The binder covers a mostly helical surface of its target, a bacterial GTP-binding protein. Charged side chains surround an aromatic patch there, and a loop with nonpolar residues lies alongside. The structures and binding effects described here all come from computational prediction, not from experiments.

Target sequence: MPIENHSLVNELPEYKDQIHELKMNDENFRRLFEEYHFLTHEIENIEKEIVLASTMEEEEFKKRRLHLKDTMFDMLRKAKDSEATA

Starting binder, the first baseline: SLPRGRILLLFTVYAPDGSTLTFSLVQLEDGTFQLRVKQYNDDTEGFDVLVFPQDEIGVEIDADNLDEVEAQLRRNAERNIDAYLERFARLRRQ

This is the structural model for those sequences.
């Protein structure tokens, strides 16, 4: 089931090329990418009431998702900066 | 199509092929447990799911000691990682 509205590419479109490159070439980034999309999918399932969770549990998932996005953003920024100086 | 349930445990195991497998222990409304295992599928940009009913989980579930249950589930998942990968590969061939 695709995760289109909250995909990392949709949220950081200026890093589309770096997302593709790191997803293919950086195992650590790929793990973060997959965990981000998993949390996005589960948050949607909670909001659709397919998965039962308390408000605190859903907020914990949202905080983890945000932390993953921030971590990946830093990696993408560094990759793009390195391309500009290489 | 999955029955409604509450996630009691959620953890990730990194597979040798570089993919991430996410394990959820879910308690259904009738009080029984399921283990749900998800793998991201780049082709569909979604998740493939394996569902194991309580008698197929291979670990006794003590809801009063979830830390130990998670440790046992994680060890079992790591021990059987190739079997999970083969099951996901079989799903994709259908």
């Amino acid at each position: 089931m695709p995760i289109e509205n909250h995909s990392l590419v949709n949220e950081l479109p200026e890093y589309k090329d770096q997302i593709h490159e790191l997803k293919m070439n950086d195992e650590n980034f790929r793990r973060l990418f997959e965990e981000y999309h998993f949390l996005t999918h589960e948050i949607e399932n909670i909001e659709k009431e397919i998965v039962l969770a308390s408000t605190m549990e859903e907020e914990e998932f949202k905080k983890r998702r945000l932390h993953l996005k921030d971590t990946m953003f830093d990696m993408l920024r560094k990759a793009k900066d390195s391309e500009a100086t290489a | 199509s999955l029955p409604r349930g509450r996630i009691l445990l959620l953890f990730t195991v990194y597979a040798p092929d570089g993919s991430t497998l996410t394990f959820s222990l879910v308690q259904l409304e009738d009080g029984t447990f399921q283990l749900r295992v998800k793998q991201y599928n780049d082709d569909t940009e979604g998740f493939d799911v394996l569902v194991f009913p309580q008698d197929e989980i291979g670990v006794e579930i003590d809801a009063d000691n979830l830390d130990e249950v998670e440790a046992q589930l994680r060890r079992n998942a790591e021990r059987n990682i190739d079997a999970y990968l083969e099951r996901f590969a079989r799903l994709r061939r259908q």

## Design 1: position 7

The substitution p.Ile7Lys replaces a first-strand residue that packs against the target's Val51. The result is a poorer predicted binder than the baseline and is dropped. Lysine forms a salt bridge with target Glu42, which probably fails to repay the lost nonpolar packing.

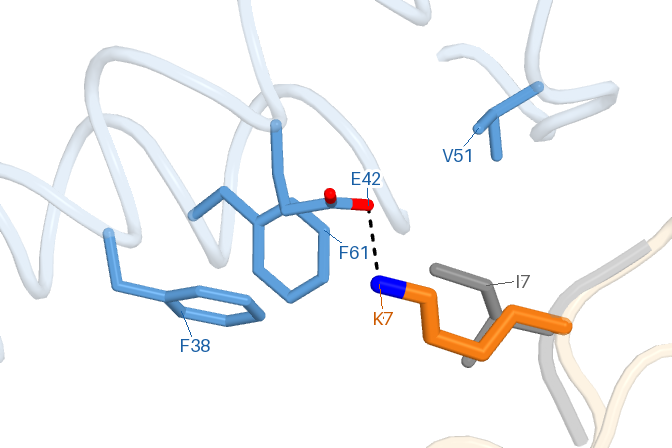
p.Ile7Lys, with the old side chain in gray, the new in orange, and target Phe38, Glu42, Val51 and Phe61 in blue. Each close-up shows one of several predicted models, with close polar atoms joined by dashes; only those that persist from model to model count as bonds in the text.

## Design 2: position 6

Binder Arg6 rests on target Leu52 and pairs with target Glu57. With p.Arg6Lys, predicted binding is essentially unchanged, and the baseline stays. Lysine keeps the salt bridge without the packing, so that packing seems dispensable.

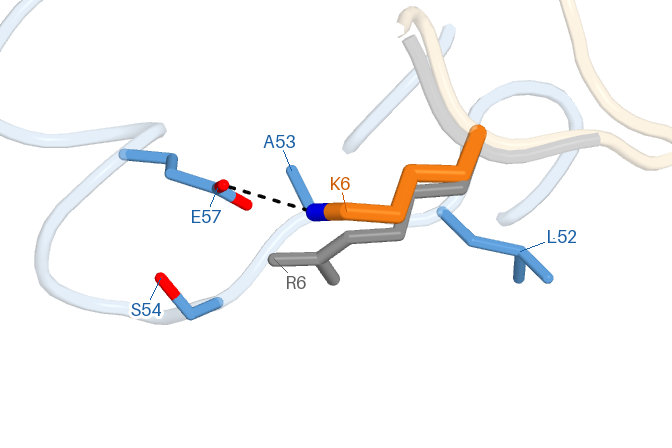
p.Arg6Lys beside target Leu52 and Glu57.

## Design 3: positions 74 and 81

Both sites of p.Arg74Lys + p.Ile81Val lie in the binder's helix, with no lasting target contact. This design is a better predicted binder and becomes the baseline. Neither new residue engages the target, so contacts cannot explain the gain or assign it to either substitution.

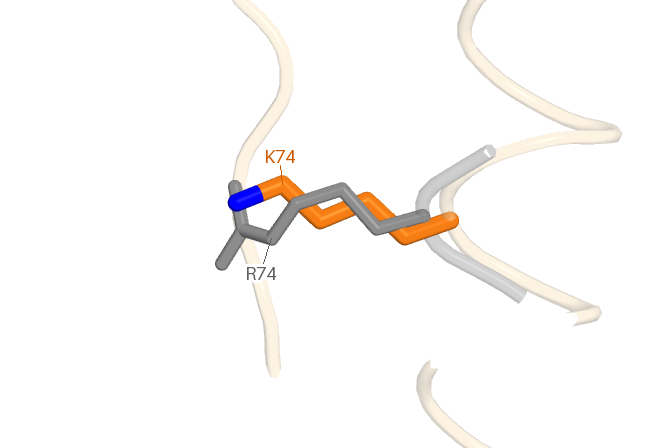
p.Arg74Lys, with no target residue near enough to draw.

## Design 4: positions 20 and 40

In p.Thr20Asp + p.Tyr40Ser, the outgoing threonine packs on target Glu34 and shares a backbone hydrogen bond with it, while the tyrosine lies against target Phe33, Glu34 and His37. The pair makes a far poorer predicted binder and is discarded. No reliable pose emerges. An acid beside Glu34 and the loss of a broad ring are both plausible causes.

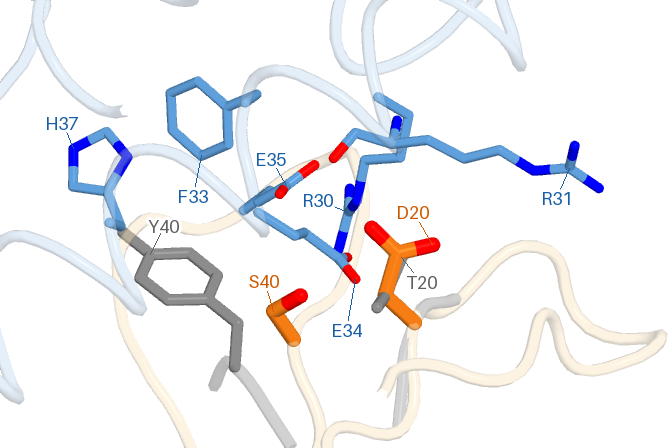
p.Thr20Asp + p.Tyr40Ser overlaid on the earlier pose, near target Phe33, Glu34 and His37.

## Design 5: position 42

The substitution p.Asp42Gln alters a loop residue that forms salt bridges with target Lys23 and Arg30. It yields a poorer predicted binder, so aspartate stays. Glutamine only grazes those residues and Glu34, and binder Gly5 loses its backbone bond to target Ile50. A neutral amide is probably a weak partner for this basic pair.

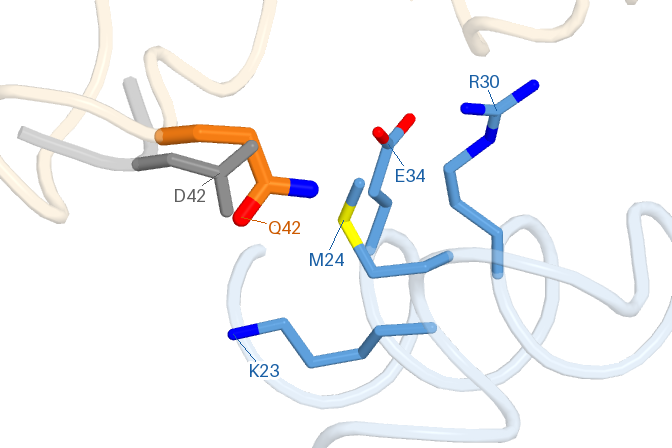
p.Asp42Gln near target Lys23, Arg30 and Glu34.

## Design 6: position 38

On the binder's third strand, Lys38 packs against target Phe38 and His41, hydrogen-bonds to that histidine and pairs with target Glu42. The p.Lys38Phe design is a better predicted binder and takes over as the baseline. Phenylalanine keeps only the packing, while binder Ile7 gains contact with target Phe61. A ring apparently suits these aromatic neighbours better than a charge does.

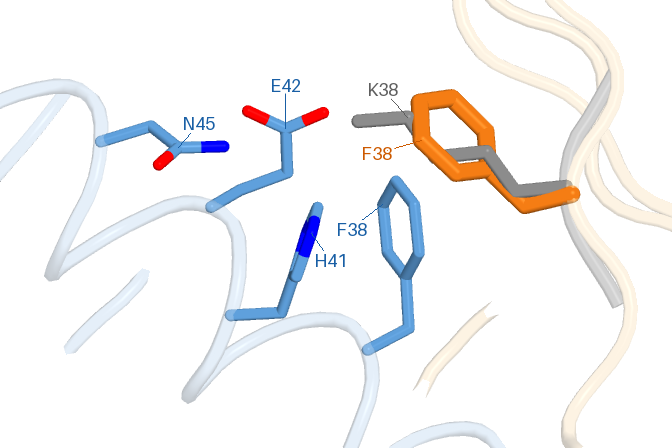
p.Lys38Phe among target Phe38, His41 and Glu42.

## Design 7: position 55

The substitution p.Asp55Ser falls in a binder loop, at a residue with no persistent target contact. The design is a comparable predicted binder and is not retained. Serine makes no lasting contact either.

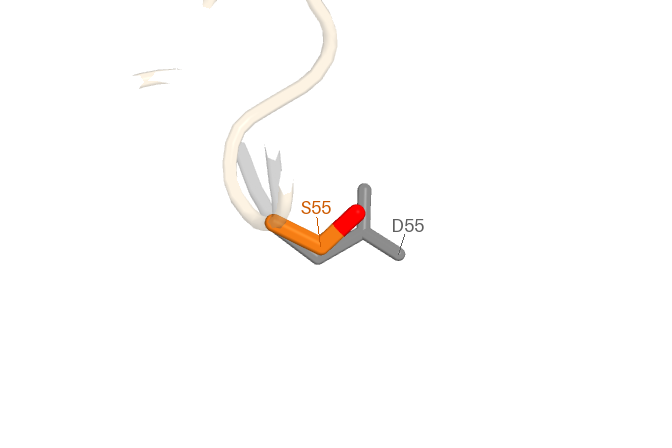
p.Asp55Ser, with no target residue within drawing range.

## Design 8: positions 40 and 42

With p.Tyr40Glu + p.Asp42His, the binder gives up the ring lying on target Phe33, Glu34 and His37, and the acid paired with target Lys23 and Arg30. A much poorer predicted binder results, and the baseline holds.

The glutamate packs on and hydrogen-bonds to target His37 but sits near the like-charged Glu34. The histidine bonds to Glu34 and forms no salt bridges. Elsewhere, binder Tyr14 gains a hydrogen bond to target Glu35, and binder Phe38 leaves target His41. Repulsion, reduced packing and lost charge pairing may all contribute.

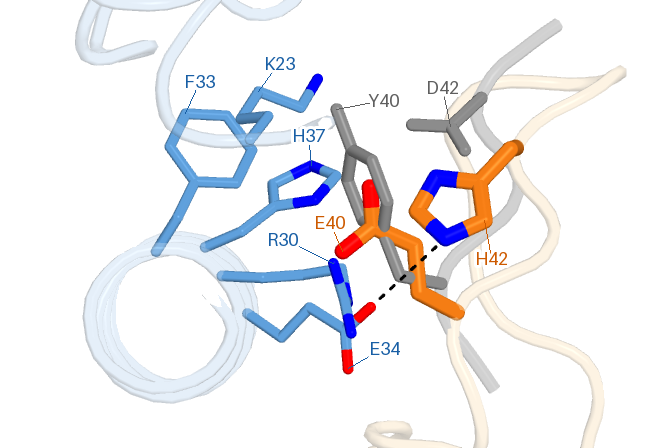
p.Tyr40Glu + p.Asp42His near target Lys23, Arg30, Glu34 and His37.

## Design 9: positions 14 and 42

Next, p.Tyr14Trp + p.Asp42Gly replaces a tyrosine resting on target Arg31 and the aspartate bridging target Lys23 and Arg30. This is a far poorer predicted binder and is set aside. Tryptophan still packs on Arg31, whereas glycine holds no contact. Given design 5, the missing acid is the likelier cause, although tryptophan is not tested alone.

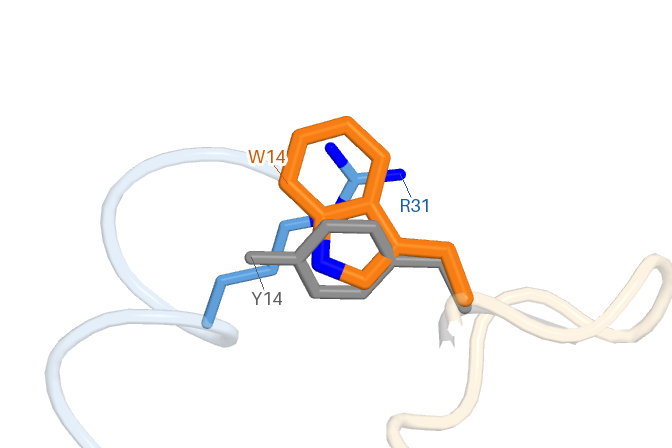
p.Tyr14Trp against target Arg31.

## Design 10: position 19

Binder Ser19, on the second strand, only brushes target Glu34. The substitution p.Ser19Gly gives a better predicted binder, which becomes the baseline. Glycine is marginally in touch with target Arg30, Arg31 and Glu34, and binder Thr20 now packs on Arg31. The strand may settle differently, but these contacts offer little explanation.

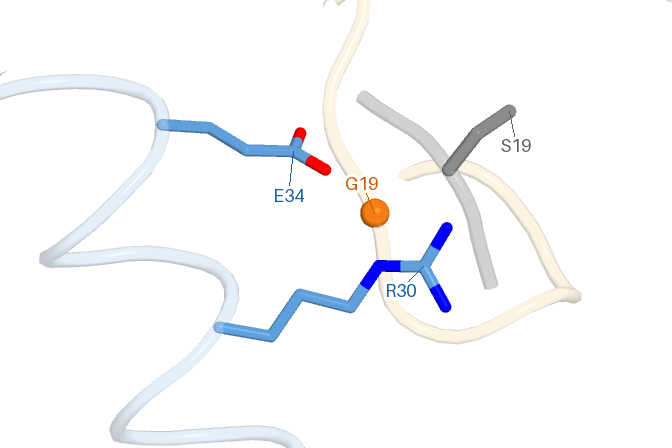
p.Ser19Gly near target Arg30 and Glu34.

## Design 11: position 5

The substitution p.Gly5Phe adds a ring to a loop residue whose backbone hydrogen-bonds to that of target Leu52. The design is a poorer predicted binder, so glycine remains.

Phenylalanine makes backbone bonds to target Ile50 and Leu52 and packs on Ile50 and Val51. However, binder Arg4 loses its bond to target Glu49, while binder Arg6 and Ile7 lose packing on target Leu52 and Glu42, respectively. The ring seems to gain its contacts by displacing its neighbours.

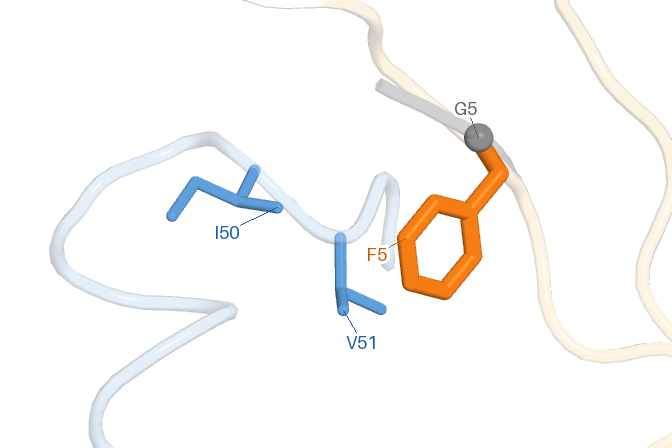
p.Gly5Phe against target Ile50 and Val51.

## Design 12: positions 4 and 14

Before p.Arg4Tyr + p.Tyr14Arg, the arginine bonds to the backbone of target Glu49 and packs on target Leu52, and the tyrosine lies on target Arg31. The combination is a much poorer predicted binder and goes no further.

The new tyrosine packs on target Glu49 and Ile50, and the new arginine approaches Arg31. Binder Ile7 loses its packing on target Glu42 and its backbone bond to Leu52. Repulsion between the arginines is a plausible cause, though disturbed pairing with the loop could also matter.

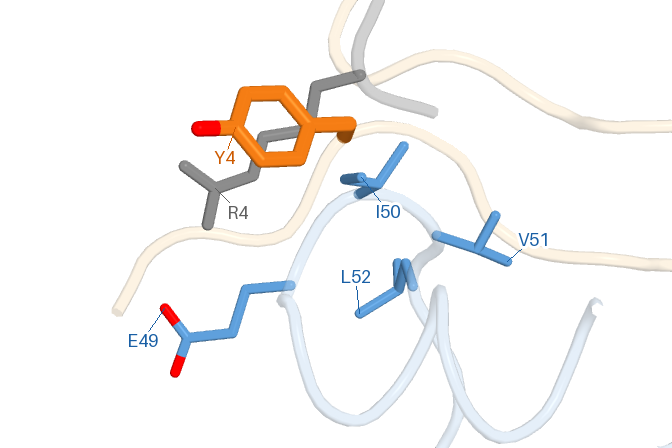
p.Arg4Tyr beside target Glu49, Ile50 and Leu52.

## Design 13: position 22

The substitution p.Thr22Phe enlarges a second-strand residue that packs on target Phe38. It produces a better predicted binder and is carried forward as the baseline. The ring spans target Glu34, Glu35 and Phe38. That wider coverage likely outweighs the losses elsewhere: binder Ile7 leaves target Glu42, and binder Thr20 gives up packing on target Arg31 and a hydrogen bond to Glu34.

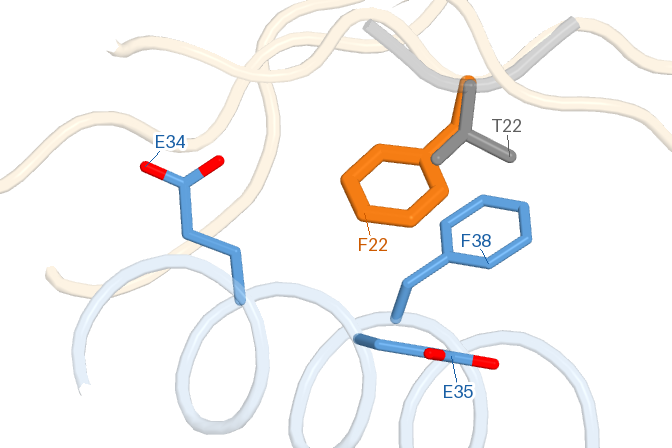
p.Thr22Phe against target Glu34, Glu35 and Phe38.

## Design 14: position 19

Binder Gly19 makes only glancing contact with target Glu34. With p.Gly19Met the design is an equivalent predicted binder, and glycine is kept. Methionine merely skims target Arg30, Arg31 and Glu34, so small size seems not to be required. Binder Ala15 gains a backbone bond to Arg31, while binder Asp17 nears the like-charged target Glu27 and binder Gly5 loses its bond to target Ile50.

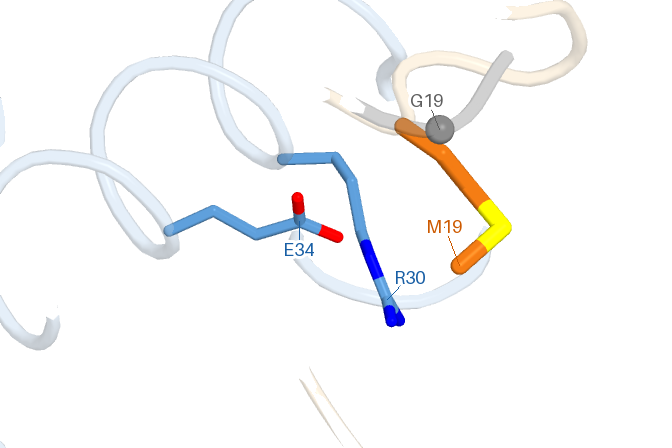
p.Gly19Met near target Arg30 and Glu34.

## Design 15: position 4

The substitution p.Arg4Ile removes the side chain that bonds to target Glu49's backbone and rests on target Leu52. Predicted binding holds about level, leaving the baseline in place. Isoleucine keeps the Leu52 packing, but the Glu49 bond disappears, as does binder Gly5's bond to target Ile50. Neither appears essential.

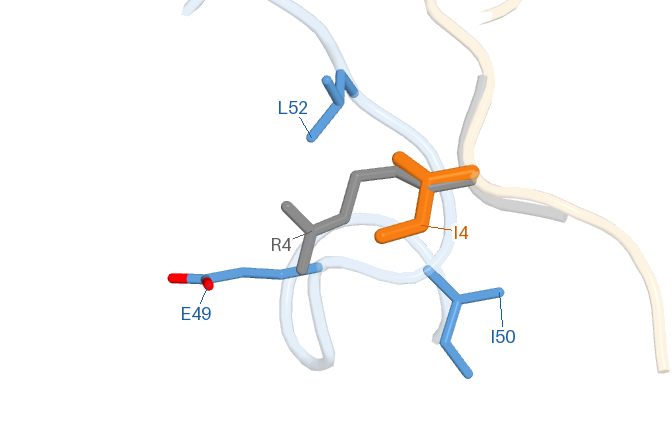
p.Arg4Ile beside target Glu49, Ile50 and Leu52.

## Design 16: position 18

Binder Gly18 scarcely reaches target Glu27. The p.Gly18Lys design is neither a better nor a poorer predicted binder, and is not adopted. Lysine finds no stable partner. Binder Tyr14 gains packing and a hydrogen bond with Glu27, and target Glu34 gains a bond from binder Thr20 but loses packing with binder Tyr40. These shifts may cancel out.

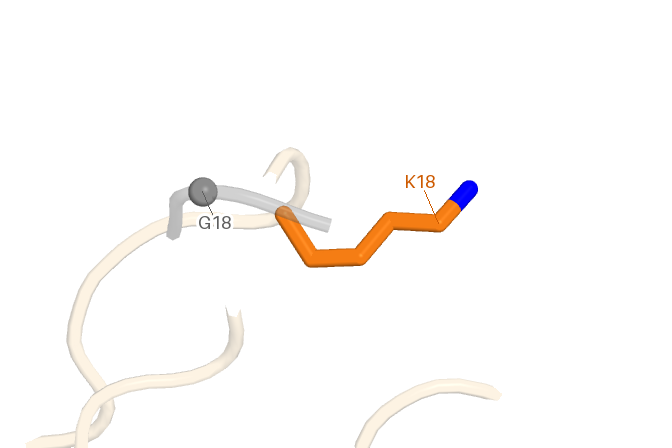
p.Gly18Lys, with the old binder overlaid on the new pose and no target residue near enough to draw.

## Design 17: position 7

In the baseline, binder Ile7 packs on target Val51 and Phe61 and pairs its backbone with target Leu52. The substitution p.Ile7Phe gives a similar predicted binder, so isoleucine stays. The ring preserves the backbone bond and Phe61 contact, trading Val51 for target Glu57. Together with design 1, this suggests a preference for nonpolar side chains, with some freedom of shape.

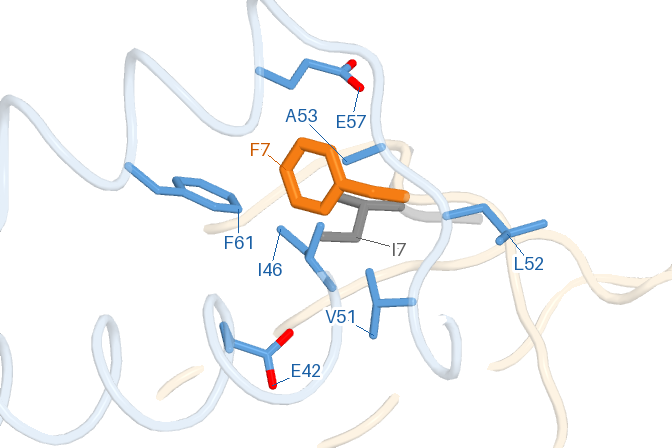
p.Ile7Phe among target Val51, Leu52, Glu57 and Phe61.

## The overall best and what the target wants

Design 13, carrying p.Ser19Gly + p.Thr22Phe + p.Lys38Phe + p.Arg74Lys + p.Ile81Val, is the best overall. It is a far better predicted binder than the start, with a confidently modelled interface.

Final binder: SLPRGRILLLFTVYAPDGGTLFFSLVQLEDGTFQLRVFQYNDDTEGFDVLVFPQDEIGVEIDADNLDEVEAQLKRNAERNVDAYLERFARLRRQ

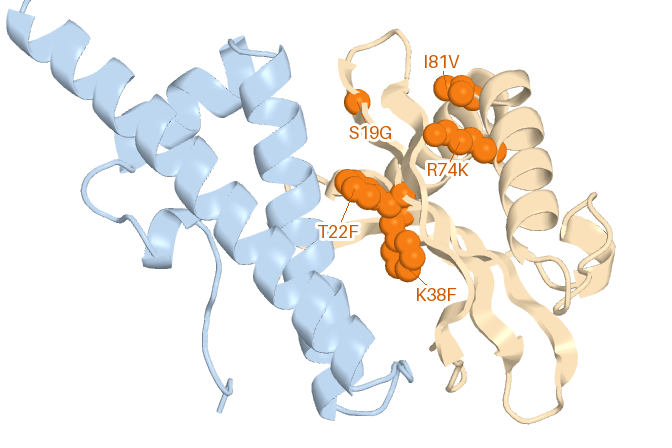
The final complex, with the target in pale blue, the binder in pale orange and side chains that differ from the start as orange spheres.

The predictions favor aromatic coverage around the target's Phe38, with phenylalanine at binder positions 22 and 38. Binder Leu10 and Phe47 share that patch but are untested. Binder position 42 favors aspartate facing target Lys23 and Arg30, since every design lacking it fares worse. Position 7 favors a nonpolar side chain against target Phe61, and position 5 favors glycine over a bulky ring where the backbone pairs with the target's loop.

Binder Tyr14, Thr20 and Tyr40 look worth keeping, though they are only ever replaced alongside another residue. Binder positions 4, 6, 18, 19 and 55 tolerate some change. The predictions argue against lysine at binder position 7 and, less directly, against an acid beside target Glu34 or a positive charge facing target Arg31.